A tryptophan, with a phenylalanine and a tyrosine among its neighbors, marks the mostly helical site at issue here. It belongs to the putative HTH-type transcriptional regulator YxaF from Roseovarius indicus, and the binder is a 113-residue nanobody.

Target: MAPRNSSKNLILDKAYELVMVNGYAGTSIDMILQATGLTKGAFFYHFKSKTDLGMELARRYVNQDSSKFYRIIQAVDKQMDDPLERNLVFIERLAEWYEEQTNMPGCLFASFSYYKVSDETALFMKKAQRKWRKFYSQRYEEIMQQYPPRIPVRSEDLADHFMGTVEGGFVLSRIYQQPEHVAMQLRQFKNYVQLIFEPEAGQAATG

Starting nanobody: QVQLQESGGGLVQPGGSLRLSCAASGTELDFIYLGWYRQAPGKERELVASIFLFDFAYYAESVEGRFTISRDNVKNTLYLQMNSLKPEDTAMYYCRDYFRRSWGQGTQVTVSS

Numbering runs sequentially along each chain, without an antibody scheme. All structures and binding effects below are computed, and none is measured. Substitutions are always in the binder, and each variant is built on the running best, initially the starting nanobody.

## Variant 1: L53->W + F99->L

The binder's L53, in CDR2, lies against target K131 and W132, while F99, in CDR3, covers target F135, Q138, R139 and E142. Relative to the running best, predicted binding deteriorates sharply. No reliable pose emerges, so new contacts cannot be read. Tryptophan may be too bulky at 53, but the two changes are not separated.

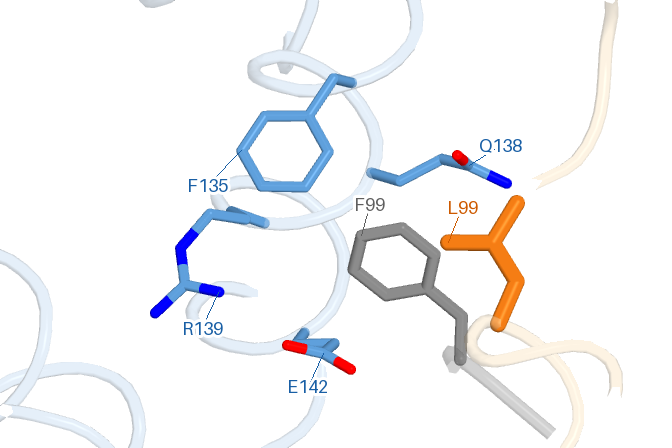
F99->L overlaid on the earlier pose near target F135, Q138, R139 and E142, with the old side chain gray, the new one orange and target residues blue. In every panel, a dashed line is a polar contact in that particular model; only those that persist from model to model count as bonds in the text.

## Variant 2: F54->R + F56->A

In CDR2, F54 touches target V62, F124, K127, A128 and K131, and F56 rests on target S66, S67 and Y70. This variant is predicted to bind far more weakly than the running best. Its placement is uncertain. It loses both rings, and the arginine would bring positive charge toward the target's lysines, a plausible mismatch.

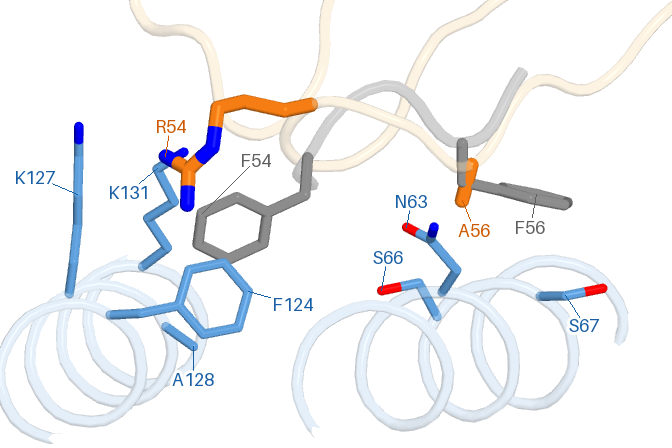
F54->R + F56->A overlaid on the earlier pose, near target S66, S67, F124, K127 and K131.

## Variant 3: D30->E + L53->I + F54->W

D30, in CDR1, forms salt bridges with target K127 and K131, while L53 and F54 share the surface around K131. The modelled hold on the target is much looser. Each substitution keeps its chemical class, yet no dependable complex results. Shape may matter here, since isoleucine branches closer to the backbone than leucine.

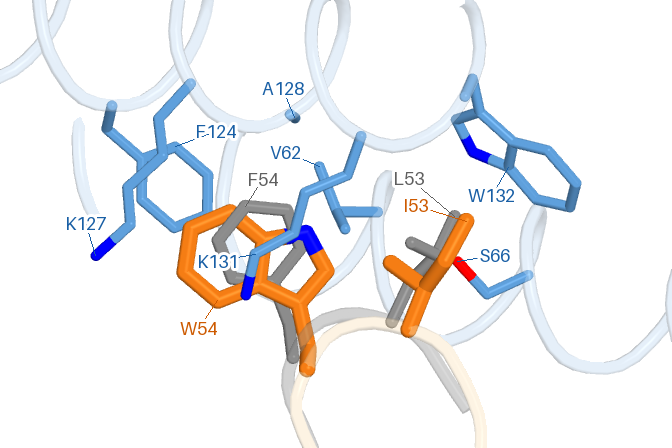
F54->W and L53->I beside target V62, F124, K131 and W132.

## Variant 4: S50->M + F56->T + F99->D

S50, in CDR2, hydrogen-bonds to target Y70, which F56 also touches, and F99 sits by target F135 and E142. Per the model, this combination probably lowers affinity. The pose is unresolved. Methionine gives up the serine hydroxyl, and aspartate puts a charge on a partly nonpolar patch, so either could contribute.

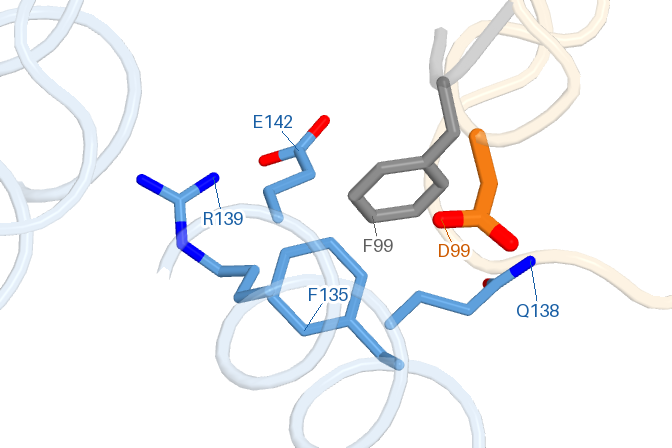
F99->D overlaid on the earlier pose, with target F135, Q138, R139 and E142.

## Variant 5: Y33->L + L53->Q + F99->T

Y33, in CDR1, and F99 both lean on target F135, and L53 meets target K131 and W132. Predicted engagement fades markedly. The model cannot settle on a pose, perhaps because so much nonpolar surface facing the target's aromatic residues is trimmed or made polar at once.

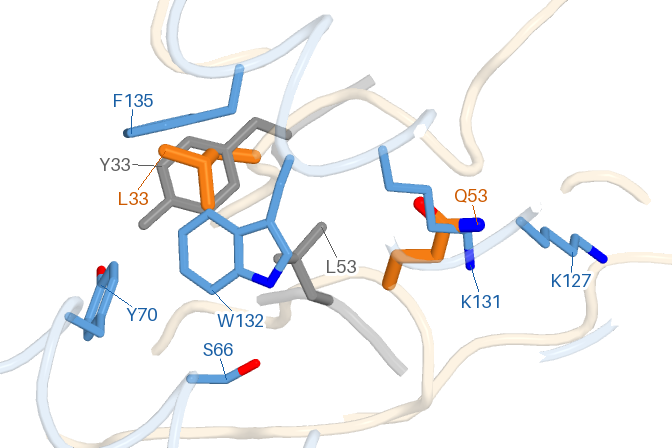
L53->Q and Y33->L overlaid on the earlier pose, near target Y70, K131, W132 and F135.

## Variant 6: D30->W + F31->Y

In CDR1, D30 pairs with target K127 and K131, and F31 lies along target K134. Computed binding deteriorates relative to the running best. There is no trustworthy structure to inspect, but removing an acid from beside these lysines is a reasonable suspect.

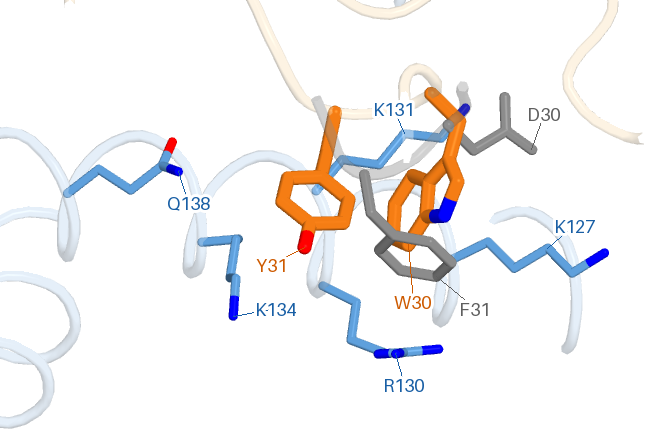
D30->W + F31->Y facing target K127, K131, K134 and Q138.

## Variant 7: I32->T + Y98->Q

I32, in CDR1, has no steady target contact, and Y98, in CDR3, hydrogen-bonds to target D77. This variant is predicted to bind far more strongly and becomes the running best.

The new residues do little directly: T32 only grazes target F135, and Q98 grazes Y70 and D77. The pose shifts, however. Binder E28 gains a salt bridge to target K134, and F31 adds contact with K131 and a backbone hydrogen bond to Q138. Binder F54 leaves target F124 and K127, while framework R71 is no longer close to the like-charged K131. The gain probably comes from this reseating, though neither substitution can be credited alone.

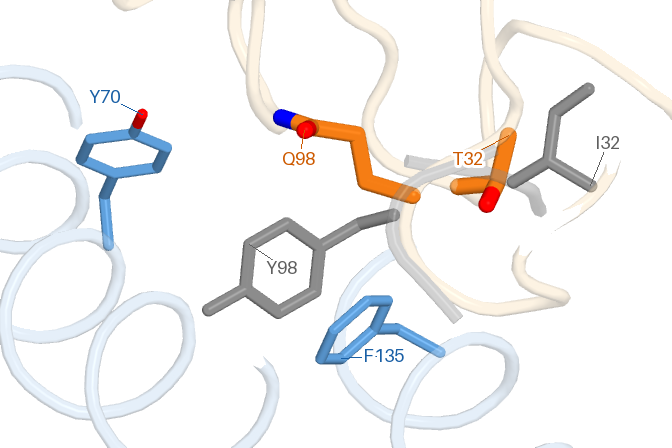
Y98->Q and I32->T near target Y70 and F135, with the old binder laid onto the new pose.

## Variant 8: D30->E + Y58->G

D30 now pairs with target K131, and Y58, in CDR2, rests against target Y70. Judged against the running best, the predicted hold is looser. E30 keeps the salt bridge, but G58 scarcely reaches Y70. Binder F31 also loses its hydrogen bond to target Q138, and F56 its contact with S66. The missing ring looks the likelier cause.

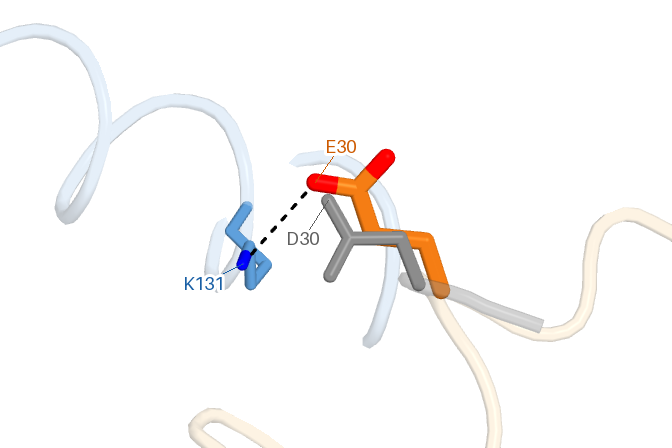
D30->E next to target K131.

## Variant 9: Y58->G

This time only the tyrosine lying against target Y70 is replaced. Per the model, affinity probably drops. Again glycine hardly meets Y70, and the bond from binder F31 to target Q138 disappears. Y58->G could therefore account for the previous loss by itself, presumably because nothing in this setting makes up for the ring.

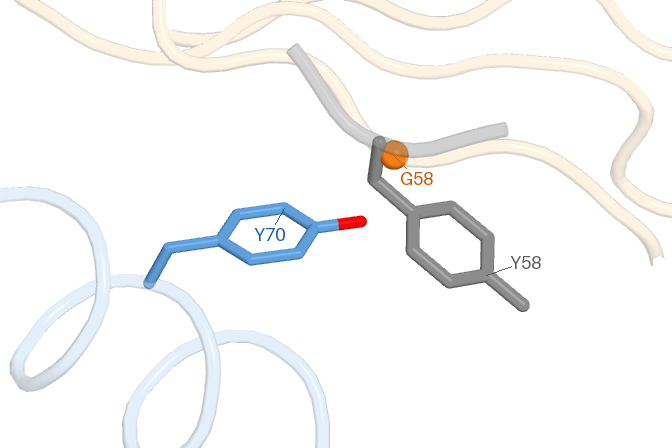
Y58->G next to target Y70.

## Variant 10: F99->V

In the shifted pose, F99 contacts target Q138, R139 and E142. With valine, engagement likely intensifies, and this becomes the running best.

V99 sits against target F135, Q138 and R139. Its neighbor R100 gains contact with target Q138 and a salt bridge to E141. A compact side chain may let CDR3 settle more snugly. That apparently outweighs binder R96 approaching target R86 and the loss of some packing by binder Y33, F56 and R101.

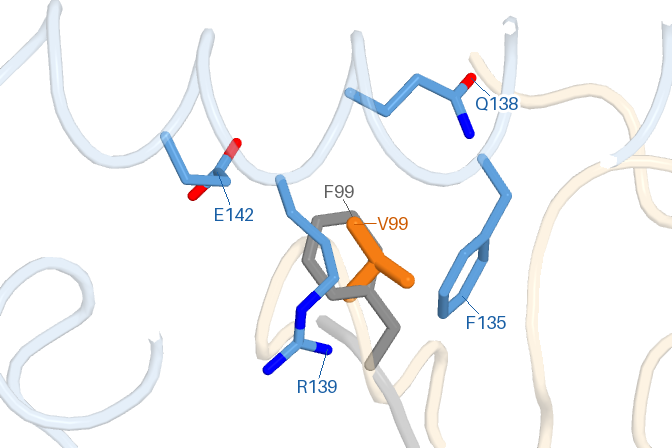
F99->V among target F135, Q138, R139 and E142.

## Variant 11: Y58->G + V99->N

Y58 touches target Y70, and V99 touches target F135, Q138 and R139. Predicted binding stays about level, and the running best is retained.

N99 keeps the packing and adds hydrogen bonds to target Q138, R139 and the F135 backbone, while its own backbone bonds to R86. G58 makes little contact, and binder Y33 moves from target D77 and F135 to Y70 and Q74. The new bonds may offset the missing tyrosine, although asparagine is not tested alone.

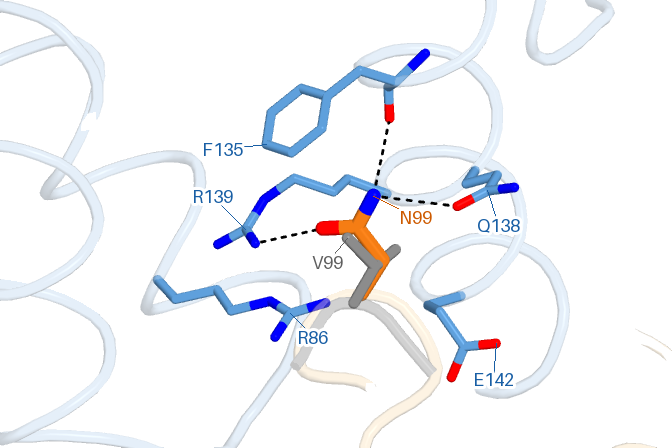
V99->N with target R86, F135, Q138 and R139.

## Variant 12: Y33->F + L53->F + R100->I

Y33 touches target I73 and F135 and hydrogen-bonds to D77. L53 meets target W132 and F135, with a backbone bond to S66, and R100 pairs with target E141 and E142. This variant is expected to bind far more weakly. No credible pose is found. The lost hydroxyl, lost charge and added bulk at 53 are all possible causes.

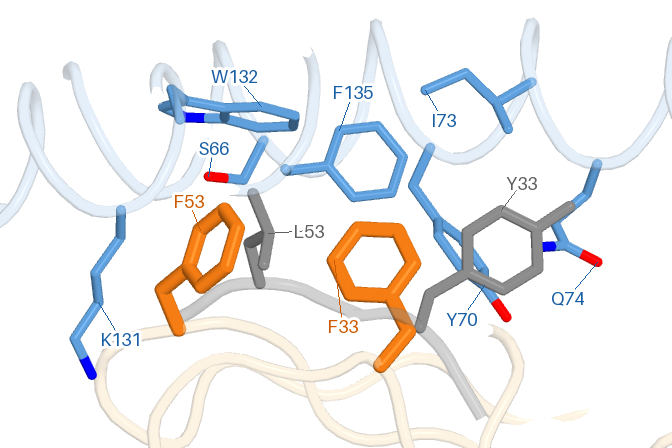
L53->F and Y33->F near target Y70, I73, W132 and F135.

## Variant 13: L53->E + R101->E

L53 lies on target W132 and F135. R101, in CDR3, bonds to the backbone of target D81, touches P83 and R86, and forms a salt bridge with E142. The computed hold is much looser. Without a firm pose I can only infer why: one glutamate would face aromatic rings, and the other would repel E142.

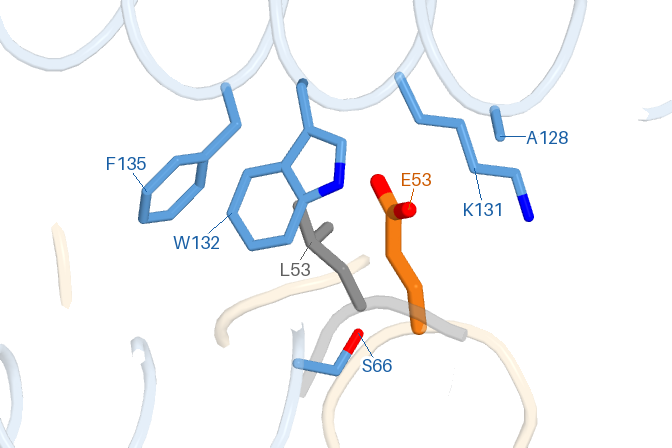
L53->E overlaid on the earlier pose, beside target K131, W132 and F135.

## Variant 14: S50->Y + F54->Y

S50 sits against target Y70 and hydrogen-bonds to it, while F54 contacts target V62, A128, K131 and W132. Per the model, affinity probably falls steeply. The binding geometry is undetermined. A ring at 50 could crowd Y70, and a hydroxyl at 54 may lack a partner.

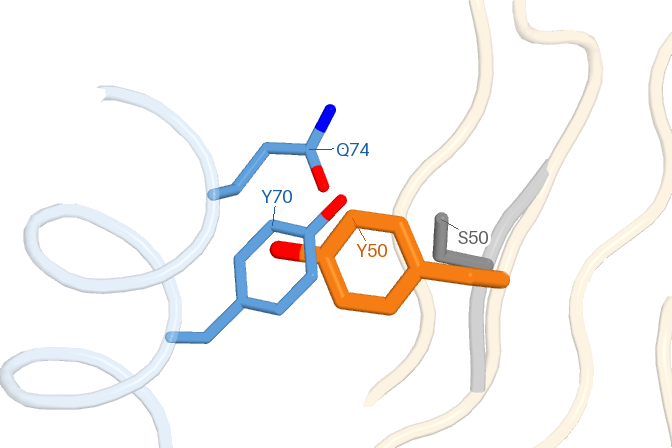
S50->Y overlaid on the earlier pose, by target Y70 and Q74.

## Variant 15: F56->V

F56 lies across target S67 and Y70. With valine, engagement likely remains about steady, so the running best stays. V56 touches target S66 and S67, exchanging one contact for another, which suggests that this position does not need a ring.

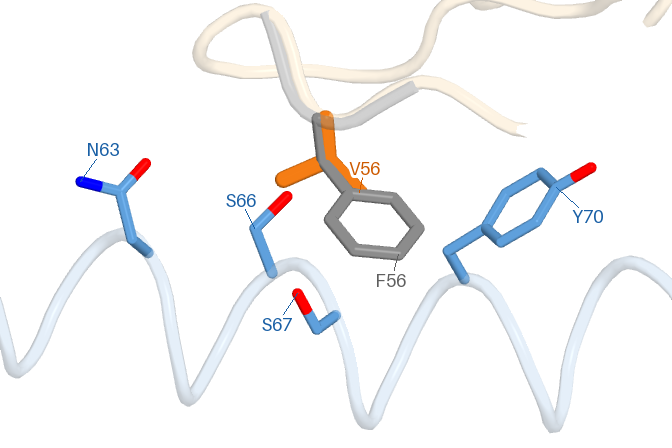
F56->V beside target S66, S67 and Y70.

## Variant 16: Y33->R + R100->Y

Y33 contacts target I73, F135 and D77, and R100 reaches target Q138, E141 and E142. Predicted binding deteriorates severely, and no convincing pose remains. The swap would put a charge on nonpolar surface while taking one away from the glutamates, and either might be costly.

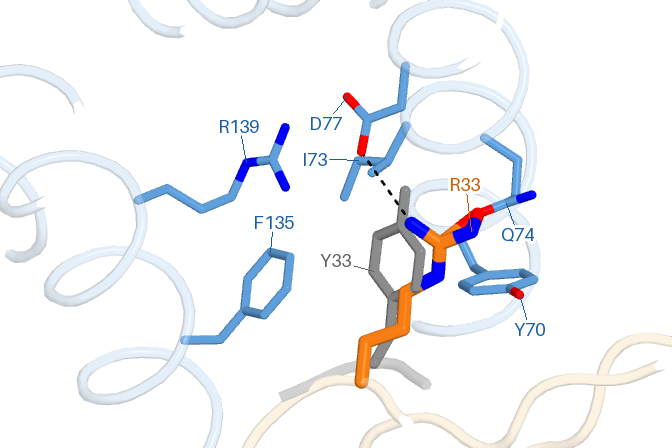
Y33->R near target I73, D77, F135 and R139.

## Variant 17: V99->K

V99 nestles against target F135, Q138 and R139. The lysine variant is predicted to bind far more weakly than the running best. The model cannot place it reliably, but this single change is enough to cause the loss. A long, positive side chain probably fits poorly beside target R139 and R86.

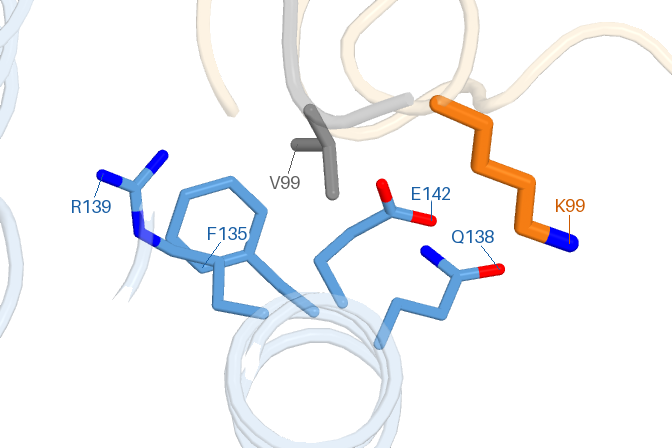
V99->K overlaid on the earlier pose, with target F135, Q138, R139 and E142.

## Variant 18: F54->W + F56->V + Y58->G

F54 contacts target V62, A128, K131 and W132. F56 touches target S67 and Y70, and Y58 also meets Y70. The predicted hold is firmer, making this the running best.

W54 covers the same residues with a larger ring, V56 touches target S66, S67 and Y70, and the G58 backbone now hydrogen-bonds to Y70. Binder S50 gains a bond to target Q74, while Y33 trades D77 and F135 for Y70.

Separately, F56->V is about neutral and Y58->G unfavorable, and F54->W appears earlier in a much weaker variant. Context evidently matters. The smaller residues may let CDR2 close around Y70, but no single substitution can claim the gain.

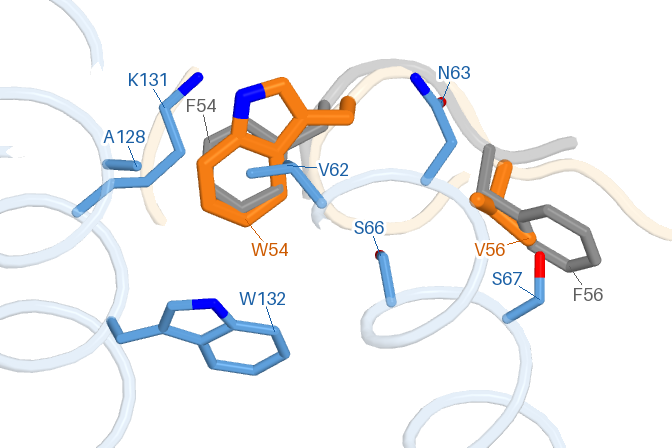
F54->W and F56->V near target V62, S66, S67, K131 and W132.

## What the predictions favor

The best design overall carries I32->T + F54->W + F56->V + Y58->G + Y98->Q + F99->V. It has a confidently modelled interface and is predicted to bind far better than the starting nanobody.

Final nanobody: QVQLQESGGGLVQPGGSLRLSCAASGTELDFTYLGWYRQAPGKERELVASIFLWDVAGYAESVEGRFTISRDNVKNTLYLQMNSLKPEDTAMYYCRDQVRRSWGQGTQVTVSS

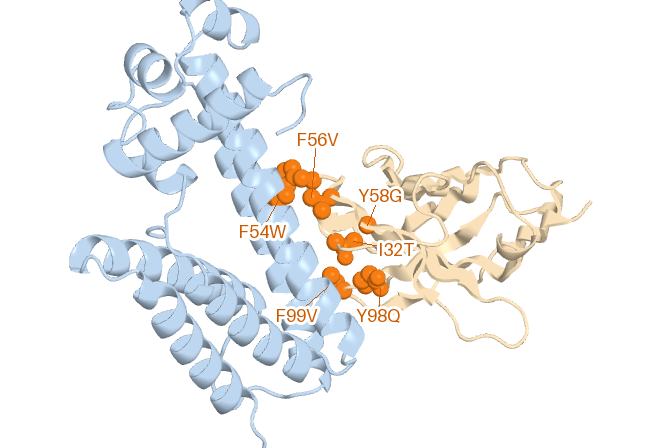
The final complex, with the target pale blue, the binder pale orange and side chains that differ from the start as orange spheres.

The predictions favor a hydrophobic CDR2 core, with F52, L53 and an aromatic residue at 54 covering target W132 and its surroundings. F52 is never varied, so its role is inferred from contacts. Every variant replacing L53 fares much worse, though always with other changes present. Around target Y70, the favored set is Y33, a small hydrogen-bonding S50, V56 and G58, with the glycine best treated as part of a package.

At the edges, the model favors complementary charges. Binder E28 and D30 face target K134 and K131, with F31 lying along both lysines, while R100 and R101 face target E141, E142 and D81. Position 99 suits a compact, uncharged residue, either valine or possibly asparagine. T32 and Q98 are worth keeping together for the pose they appear to allow.

The predictions argue against lysine at 99 and against stripping the ring from 58 alone. More tentatively, they discourage bulk at 50, charged residues at 33, 53 or 54, and removing the charges at 30, 100 and 101.